Q: The target is a GNAT family N-acetyltransferase from Actinomycetes: MEEQIWRLRRGGEVIGEIRVDSGDFPWLSGRFAARAGYAAVEPLFAEELALLEVIESGEEIDHDAWEAAYARIADEMELVAPDGRPVAGFLLHISGPDAWFRWSDVPSTEG

The starting minibinder is: SEELRLRTQRAQFRILLERLRELVRRRKREGFRFSEEDVEALIRRYYEEAYGYLPADLLTPELQRELYDGPARVAREALAE

Predicted structure:
């Protein structure tokens, strides 16, 4: 039973930790432990999830709004694997003590 | 929770399909003419991305086919516009 701790980092500071406890490829899920710096970015995670909920409800599909909201997360932060390496790309959701994410070693590109 | 995760994944699938629709529309406005090989490659790319969003608990073959066929349907609808 090997503990997997992923770290959310902003400007070189670790602002939260994800203790991964389950997975359903390509997704990993776990418990999120916020550090002091997380409060400054918590609204970004709340906003992107709220936009996804609007999309899921079917009232509108404003994917540009979601992509803009998520870009602030992706541009300001890094997701660091247990081996200490930041991943090239990630899609991370945080809701209270829960986190779930997917990652890749290849930067997202649009073809 | 699992329910929140699944709702999020379904929303991401819808976003993926809209991105595909807009990509086709944009390439057409730019004057790009899609060959059949271009269309098939685009559909395959988006199908592979969509695979990660489709929950294993989809129940009916019709719903599964509709969700897995989504990239092809959206791409060809946009091409026909």
């Amino acid at each position: 039973m090997e503990e997997q701790i992923w770290r959310l980092r902003r400007g070189g500071e670790v602002i939260g930790e994800i203790r991964v406890d389950s997975g359903d490829f390509p997704w990993l899920s776990g418990r999120f432990a916020a550090r002091a710096g997380y409060a400054a970015v918590e609204p970004l995670f709340a906003e992107e999830l709220a936009l996804l909920e609007v999309i899921e409800s079917g009232e509108e599909i404003d994917h540009d709004a979601w992509e803009a909201a998520y870009a602030r997360i992706a541009d300001e932060m890094e997701l660091v694997a247990p081996d200490g390496r930041p991943v090239a790309g990630f899609l991370l959701h945080i809701s209270g003590p829960d986190a779930w994410f997917r990652w890749s070693d290849v930067p997202s590109t649009e073809g | 929770s699992e329910e929140l995760r699944l709702r999020t994944q379904r929303a991401q699938f819808r976003i993926l399909l809209e991105r595909l629709r807009e990509l086709v529309r944009r390439r057409k406005r730019e004057g790009f003419r899609f060959s059949e090989e271009d269309v098939e490659a685009l559909i395959r790319r988006y199908y592979e991305e969509a695979y990660g969003y489709l929950p294993a608990d989809l129940l009916t073959p019709e719903l599964q086919r509709e969700l897995y066929d989504g990239p092809a349907r959206v791409a060809r609808e946009a091409l026909a516009e």

A: All structures and binding outcomes here are computed, with no experiment behind them.

Q: The first mutant carries the binder swaps Y53I and D57S. Y53 rests against target W27, while D57, in a loop, has no steady partner. How well does it bind?

A: Probably better than before, so it becomes the incumbent, the design that further swaps build on. The I53 backbone hydrogen-bonds to target W27, and S57 hydrogen-bonds to target D24. Serine plausibly suits that acidic neighbour better than aspartate does, though either swap could supply the gain.

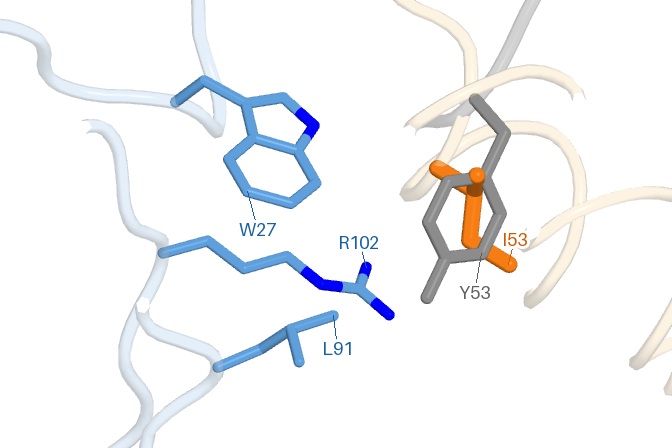
Y53I beside target W27, L91 and R102, with the old side chain gray, the new one orange and target residues blue. These views use one predicted model apiece and draw its polar contacts as dashes; the text follows the consensus of the predictions, so the two can differ.

Q: Binder A11, in the first helix, nestles against target L52, I55 and E56. Would I regret ordering A11Y?

A: Probably; predicted binding gets far worse. No convincing bound arrangement emerges, which suggests that a ring cannot fit where alanine's methyl group sits.

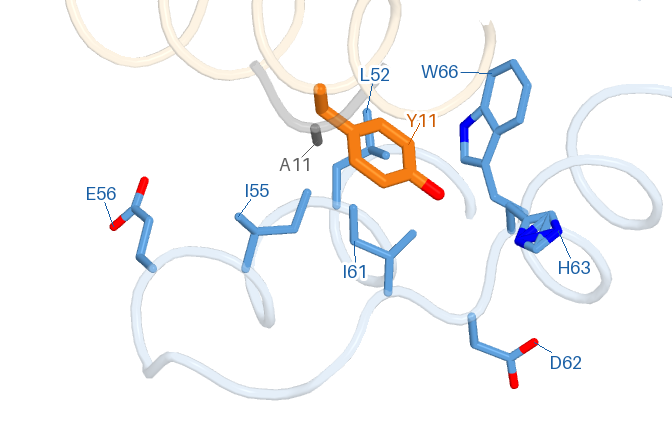
A11Y among target L52, I55, E56 and W66.

Q: Binder R10 lies against target E56 and forms a salt bridge with it. Is binding impaired by R10G?

A: Yes, severely, in the prediction. The binder can no longer be placed reliably. Glycine removes the charge pairing and may also loosen the helix.

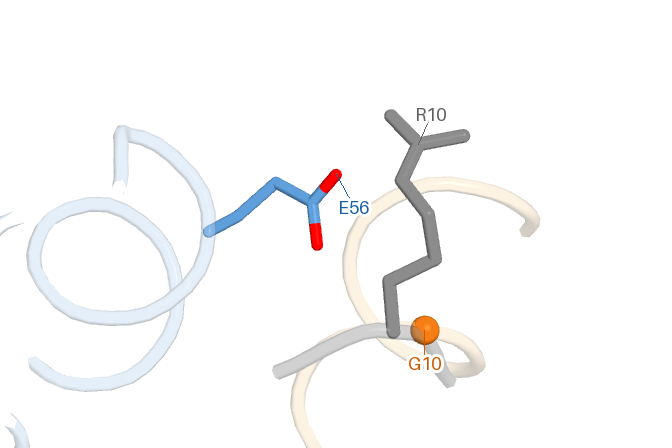
R10G next to target E56.

Q: Binder E18 touches target H63. How would you classify E18D for affinity?

A: Neutral, as modelled, so the incumbent stays. D18 touches target I61 and H63 and hydrogen-bonds to the histidine. The shorter acid seems to serve about equally well.

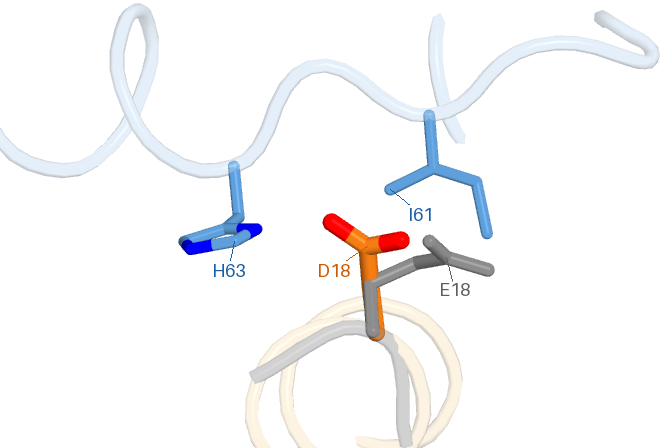
E18D with target I61 and H63.

Q: Binder L4 leans on target W100, and Y46, in the binder's second helix, has no steady contact. Do L4Y and Y46N compromise binding relative to the incumbent?

A: No, the mutant is predicted to match it, and neither swap is kept. Y4 still meets target W100 and hydrogen-bonds to target E53, while N46 finds no partner. Binder S1 loses its backbone hydrogen bond to target D98, possibly offsetting any gain.

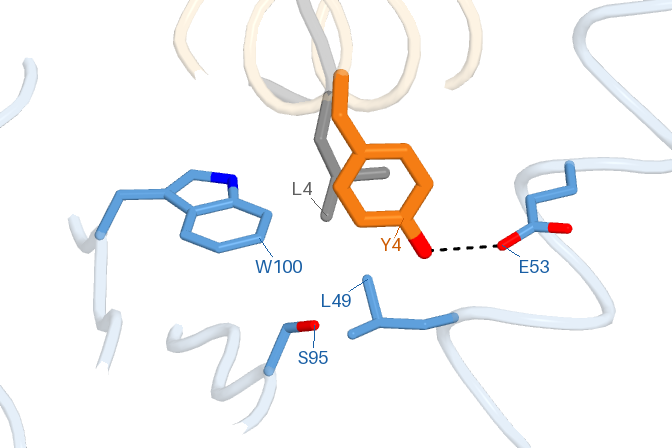
L4Y near target L49, E53, S95 and W100.

Q: Binder Q9 sits against target W27. Does Q9Y impair binding?

A: No, it improves predicted binding and joins the incumbent. Y9 reaches both W27 and W100 on the target. A broad aromatic ring probably covers these tryptophans better than a flexible amide can.

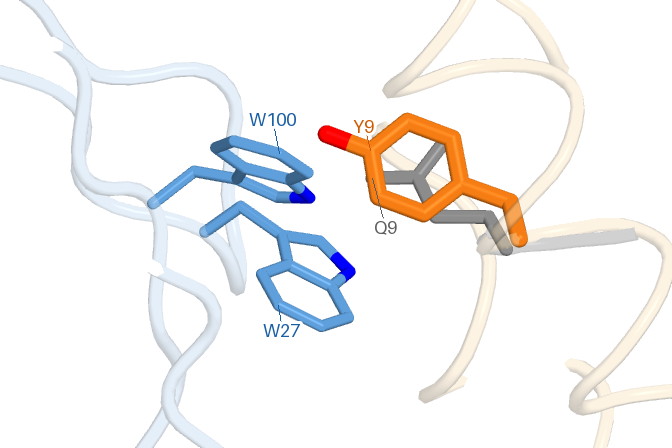
Q9Y with target W27 and W100.

Q: Binder E22 hydrogen-bonds to target H63 but lies near the target's acidic D64. Binder A56, in the loop, grazes target D24 and F25. After E22L and A56Y, how well does it bind?

A: Probably about as well as before, so neither is adopted. L22 touches target H63 without the hydrogen bond or the charge conflict. Y56 lies against target F25, and its backbone bonds to target D24 and F25. Gains and losses may cancel.

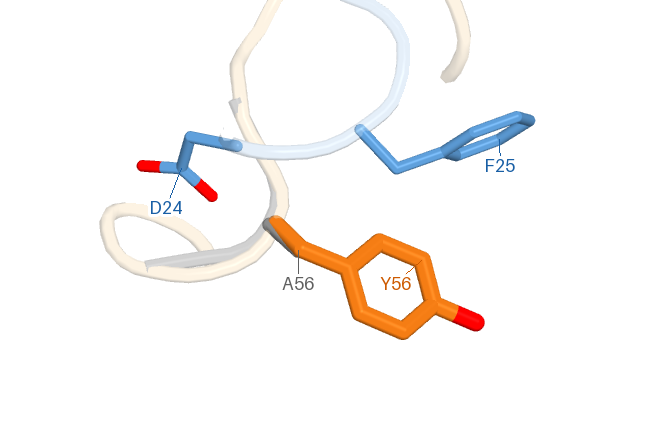
A56Y beside target D24 and F25.

Q: Binder T8 touches target L52 and W100, hydrogen-bonding to the latter, and binder R19 forms a salt bridge with target E67. Is T8S with R19E an order I'd regret?

A: Probably; computed binding falls sharply. S8 keeps its bond to target W100 but, lacking the methyl group, loses target L52. E19 touches target H63 and brings a negative charge near target E67, and binder R10 loses its salt bridge. Lost packing and repulsion could both contribute.

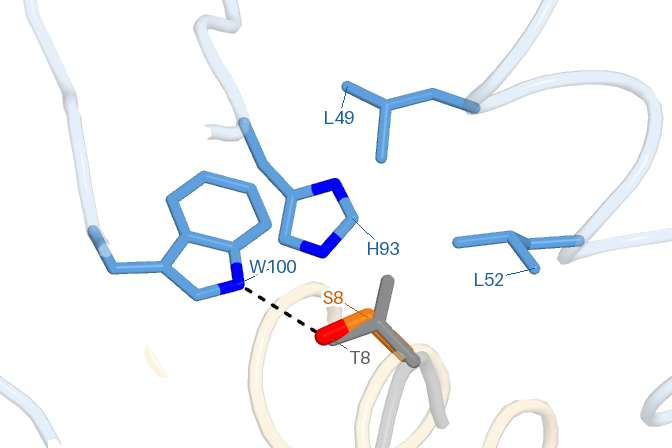
T8S among target L49, L52, H93 and W100.

Q: Binder Q12 contacts target W66 and L91, and binder Y46 just brushes target G111. Is binding impaired by Q12M with Y46L?

A: Yes, it is predicted to weaken. M12 keeps both partners and adds target W27, while L46 has no steady contact. These contacts don't explain the decline.

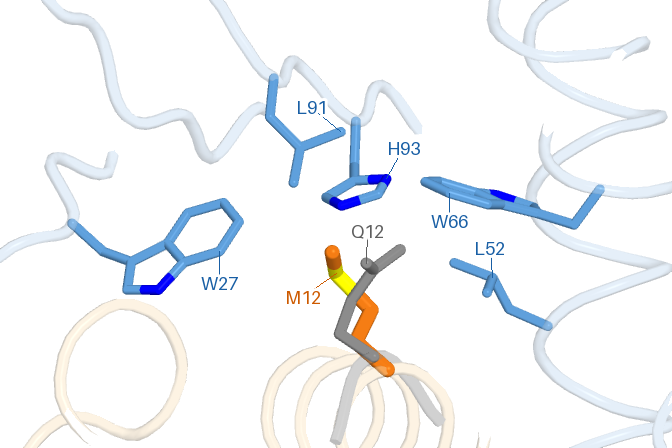
Q12M near target W27, W66 and L91.

Q: Binder Y9 spans target W27 and W100, and binder E22 bonds to target H63. How would you classify Y9Q with E22R?

A: Strongly affinity-reducing, by prediction, with no dependable bound structure to inspect. Undoing the helpful tyrosine probably costs something. Earlier designs dock with Q9, however, so the arginine may add to the damage despite the acids nearby.

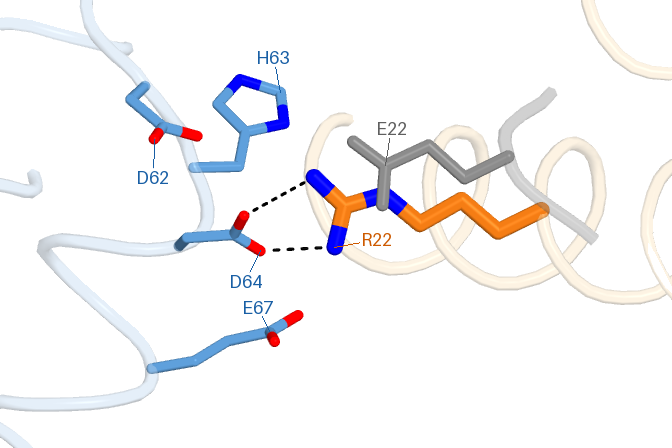
E22R beside target D62, H63, D64 and E67.

Q: Binder E18 rests on target I61 and H63, while binder A56 skims target D24 and F25. Do E18P and A56G compromise binding?

A: Yes, badly, as modelled. P18 retains only target H63, G56 has no steady partner, and binder R14 loses its bond to the backbone of target I55. Proline may distort the helix and glycine may slacken the loop, but their effects aren't separated.

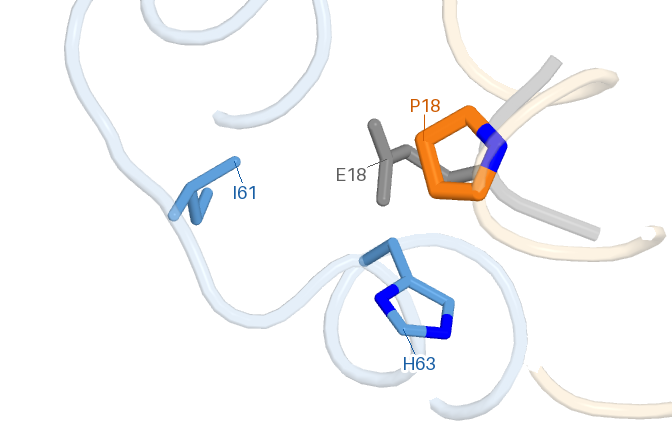
E18P with target I61 and H63.

Q: Binder A11 sits against target L52, I55 and E56, and binder S57 bonds to target D24. Does A11T with S57R impair binding?

A: Yes, predicted binding is much poorer. R57 makes a salt bridge with target D24, but T11 loses target E56. Given A11Y, I suspect that branched threonine fits poorly in a tight spot, though R57 could share the blame.

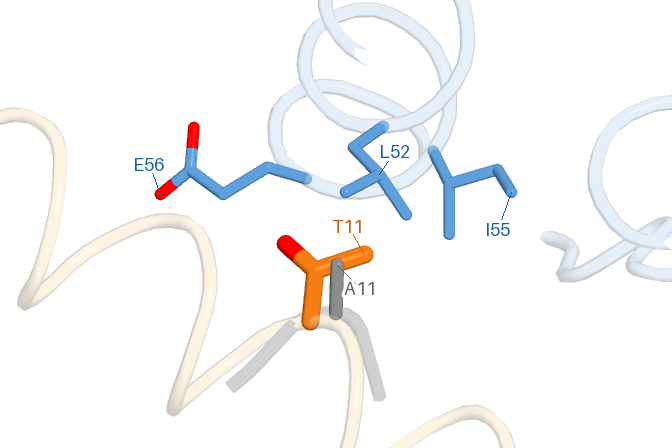
A11T against target L52, I55 and E56.

Q: Binder R14 bonds to the backbone of target I55 and E56 and touches target I61. Binder L54, in the loop, lightly brushes target F25 and P26. How well does it bind after R14K and L54F?

A: Probably far better than before, and both swaps enter the incumbent. K14 lies along target I55, E56 and I61, keeping the backbone bond to E56. F54 only grazes target F25, P26 and W27. Binder R5 gains a hydrogen bond to target S29, while binder R10 loses its salt bridge. These modest shifts don't readily explain so large a gain.

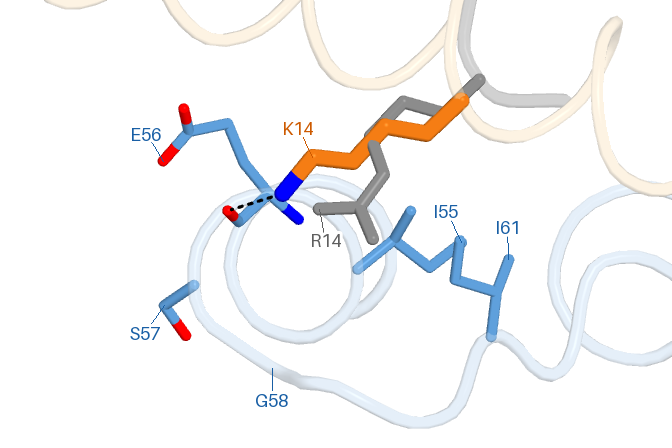
R14K beside target I55, E56 and I61.

Q: Binder I15 contacts target I55, H63 and W66, and binder E18 contacts target I61 and H63. Would I regret ordering I15V with E18Y?

A: Probably; binding is expected to worsen. V15 trades target H63 for E67, Y18 trades target I61 for D64, and binder E22 loses hold of target H63. A looser fit around that histidine may be the cause.

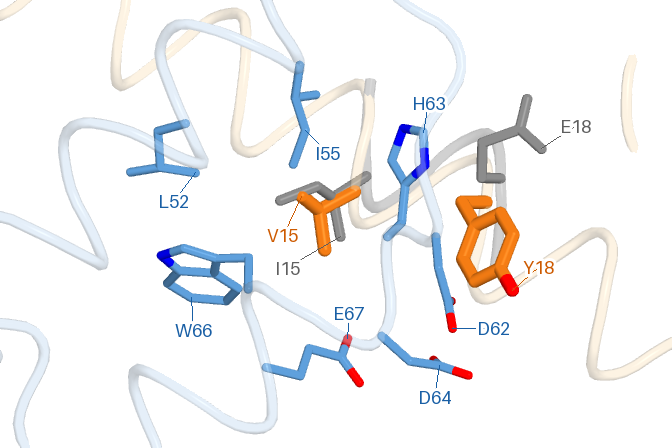
I15V and E18Y near target I55, H63, D64, W66 and E67.

Q: Is binding impaired by A11N with E22L? The alanine meets target L52, I55 and E56, and the glutamate bonds to target H63.

A: Yes, heavily, in the prediction. N11 bonds to the backbone of target L52, but both it and binder K14 lose target E56, and binder T8 loses its bond to target W100. L22 still touches target H63. Since E22L is tolerated alongside A56Y, crowding at binder position 11 is the likelier cause.

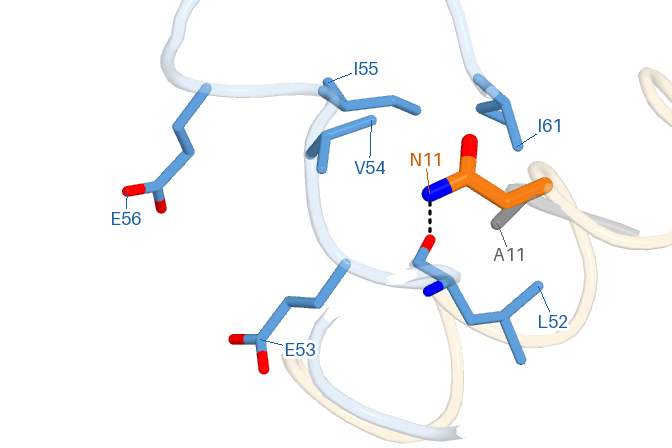
A11N among target L52, I55, E56 and I61.

Q: Binder L4 touches target W100, and binder R7 forms salt bridges with target E53 and E56. How would you classify L4T with R7Y?

A: Affinity-reducing, as computed. T4 makes no steady contact. Y7 spreads over target L52, E53, I55 and E56 but cannot form salt bridges. Its added surface apparently fails to repay the lost charge pairing and leucine contact.

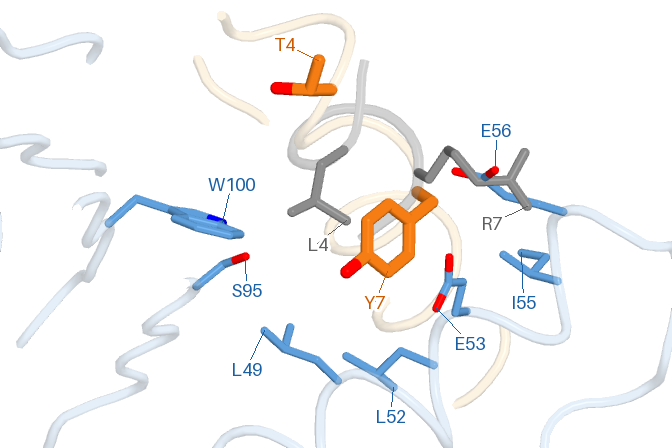
R7Y and L4T near target L52, E53, E56 and W100.

Q: Binder Y9 covers target W27 and W100, and binder K14 lies along target I55, E56 and I61. Do Y9F and K14R compromise binding relative to the incumbent?

A: No, predicted binding is about equal, so the incumbent stands. F9 keeps both tryptophans, suggesting that the ring matters more than the hydroxyl. R14 keeps the same neighbours and bonds to the backbone of target I55. That hints that L54F contributes to the earlier gain, although no mutant isolates it.

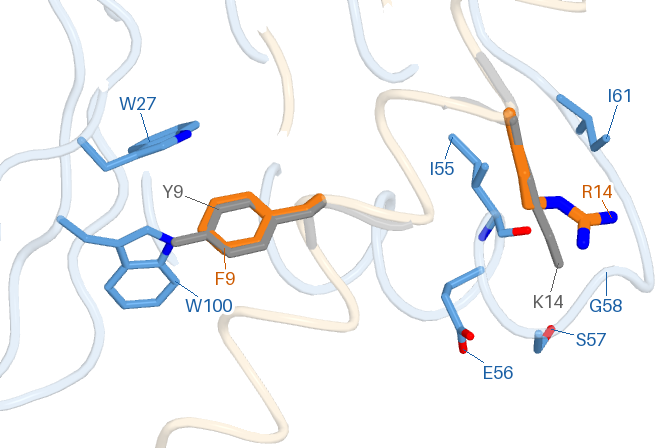
K14R and Y9F with target W27, I55, E56, I61 and W100.

Q: Which design comes out best overall?

A: The one carrying Q9Y, R14K, Y53I, L54F and D57S. It is predicted to bind far better than the start, with a confidently modelled interface: SEELRLRTYRAQFKILLERLRELVRRRKREGFRFSEEDVEALIRRYYEEAYGIFPASLLTPELQRELYDGPARVAREALAE

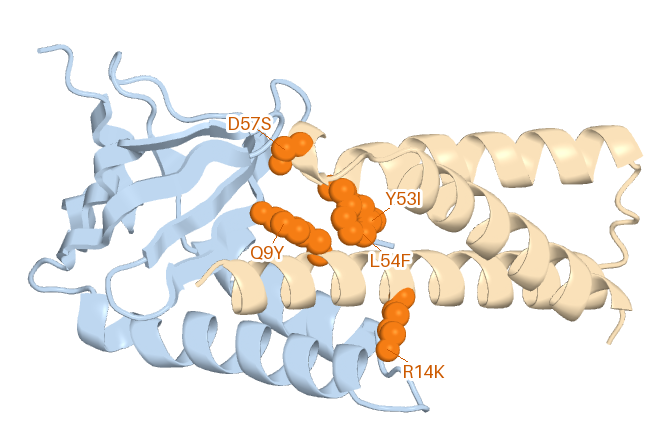
The final complex, with the target pale blue, the binder pale orange and side chains that differ from the start as orange spheres.

Q: What does this target want from a binder?

A: The predictions favor a first helix that carries most of the interface. It needs an aromatic ring at binder position 9 for target W27 and W100, and a small alanine at 11 against target L52, I55 and E56. Paired swaps also suggest keeping binder L4, T8, Q12 and I15 against the target's largely hydrophobic surface.

Around that core, they favor arginines at binder positions 7, 10 and 19, near target E53, E56 and E67, with lysine or arginine at 14 and either acid at 18. Further along the binder, I53 and S57 supply hydrogen bonds to target W27 and D24, while binder F54 is worth keeping despite its unclear role.

They disfavor larger residues at binder position 11, glycine or proline within the contact helix, and an acid facing target E67. Extra contacts alone are no assurance of better predicted binding.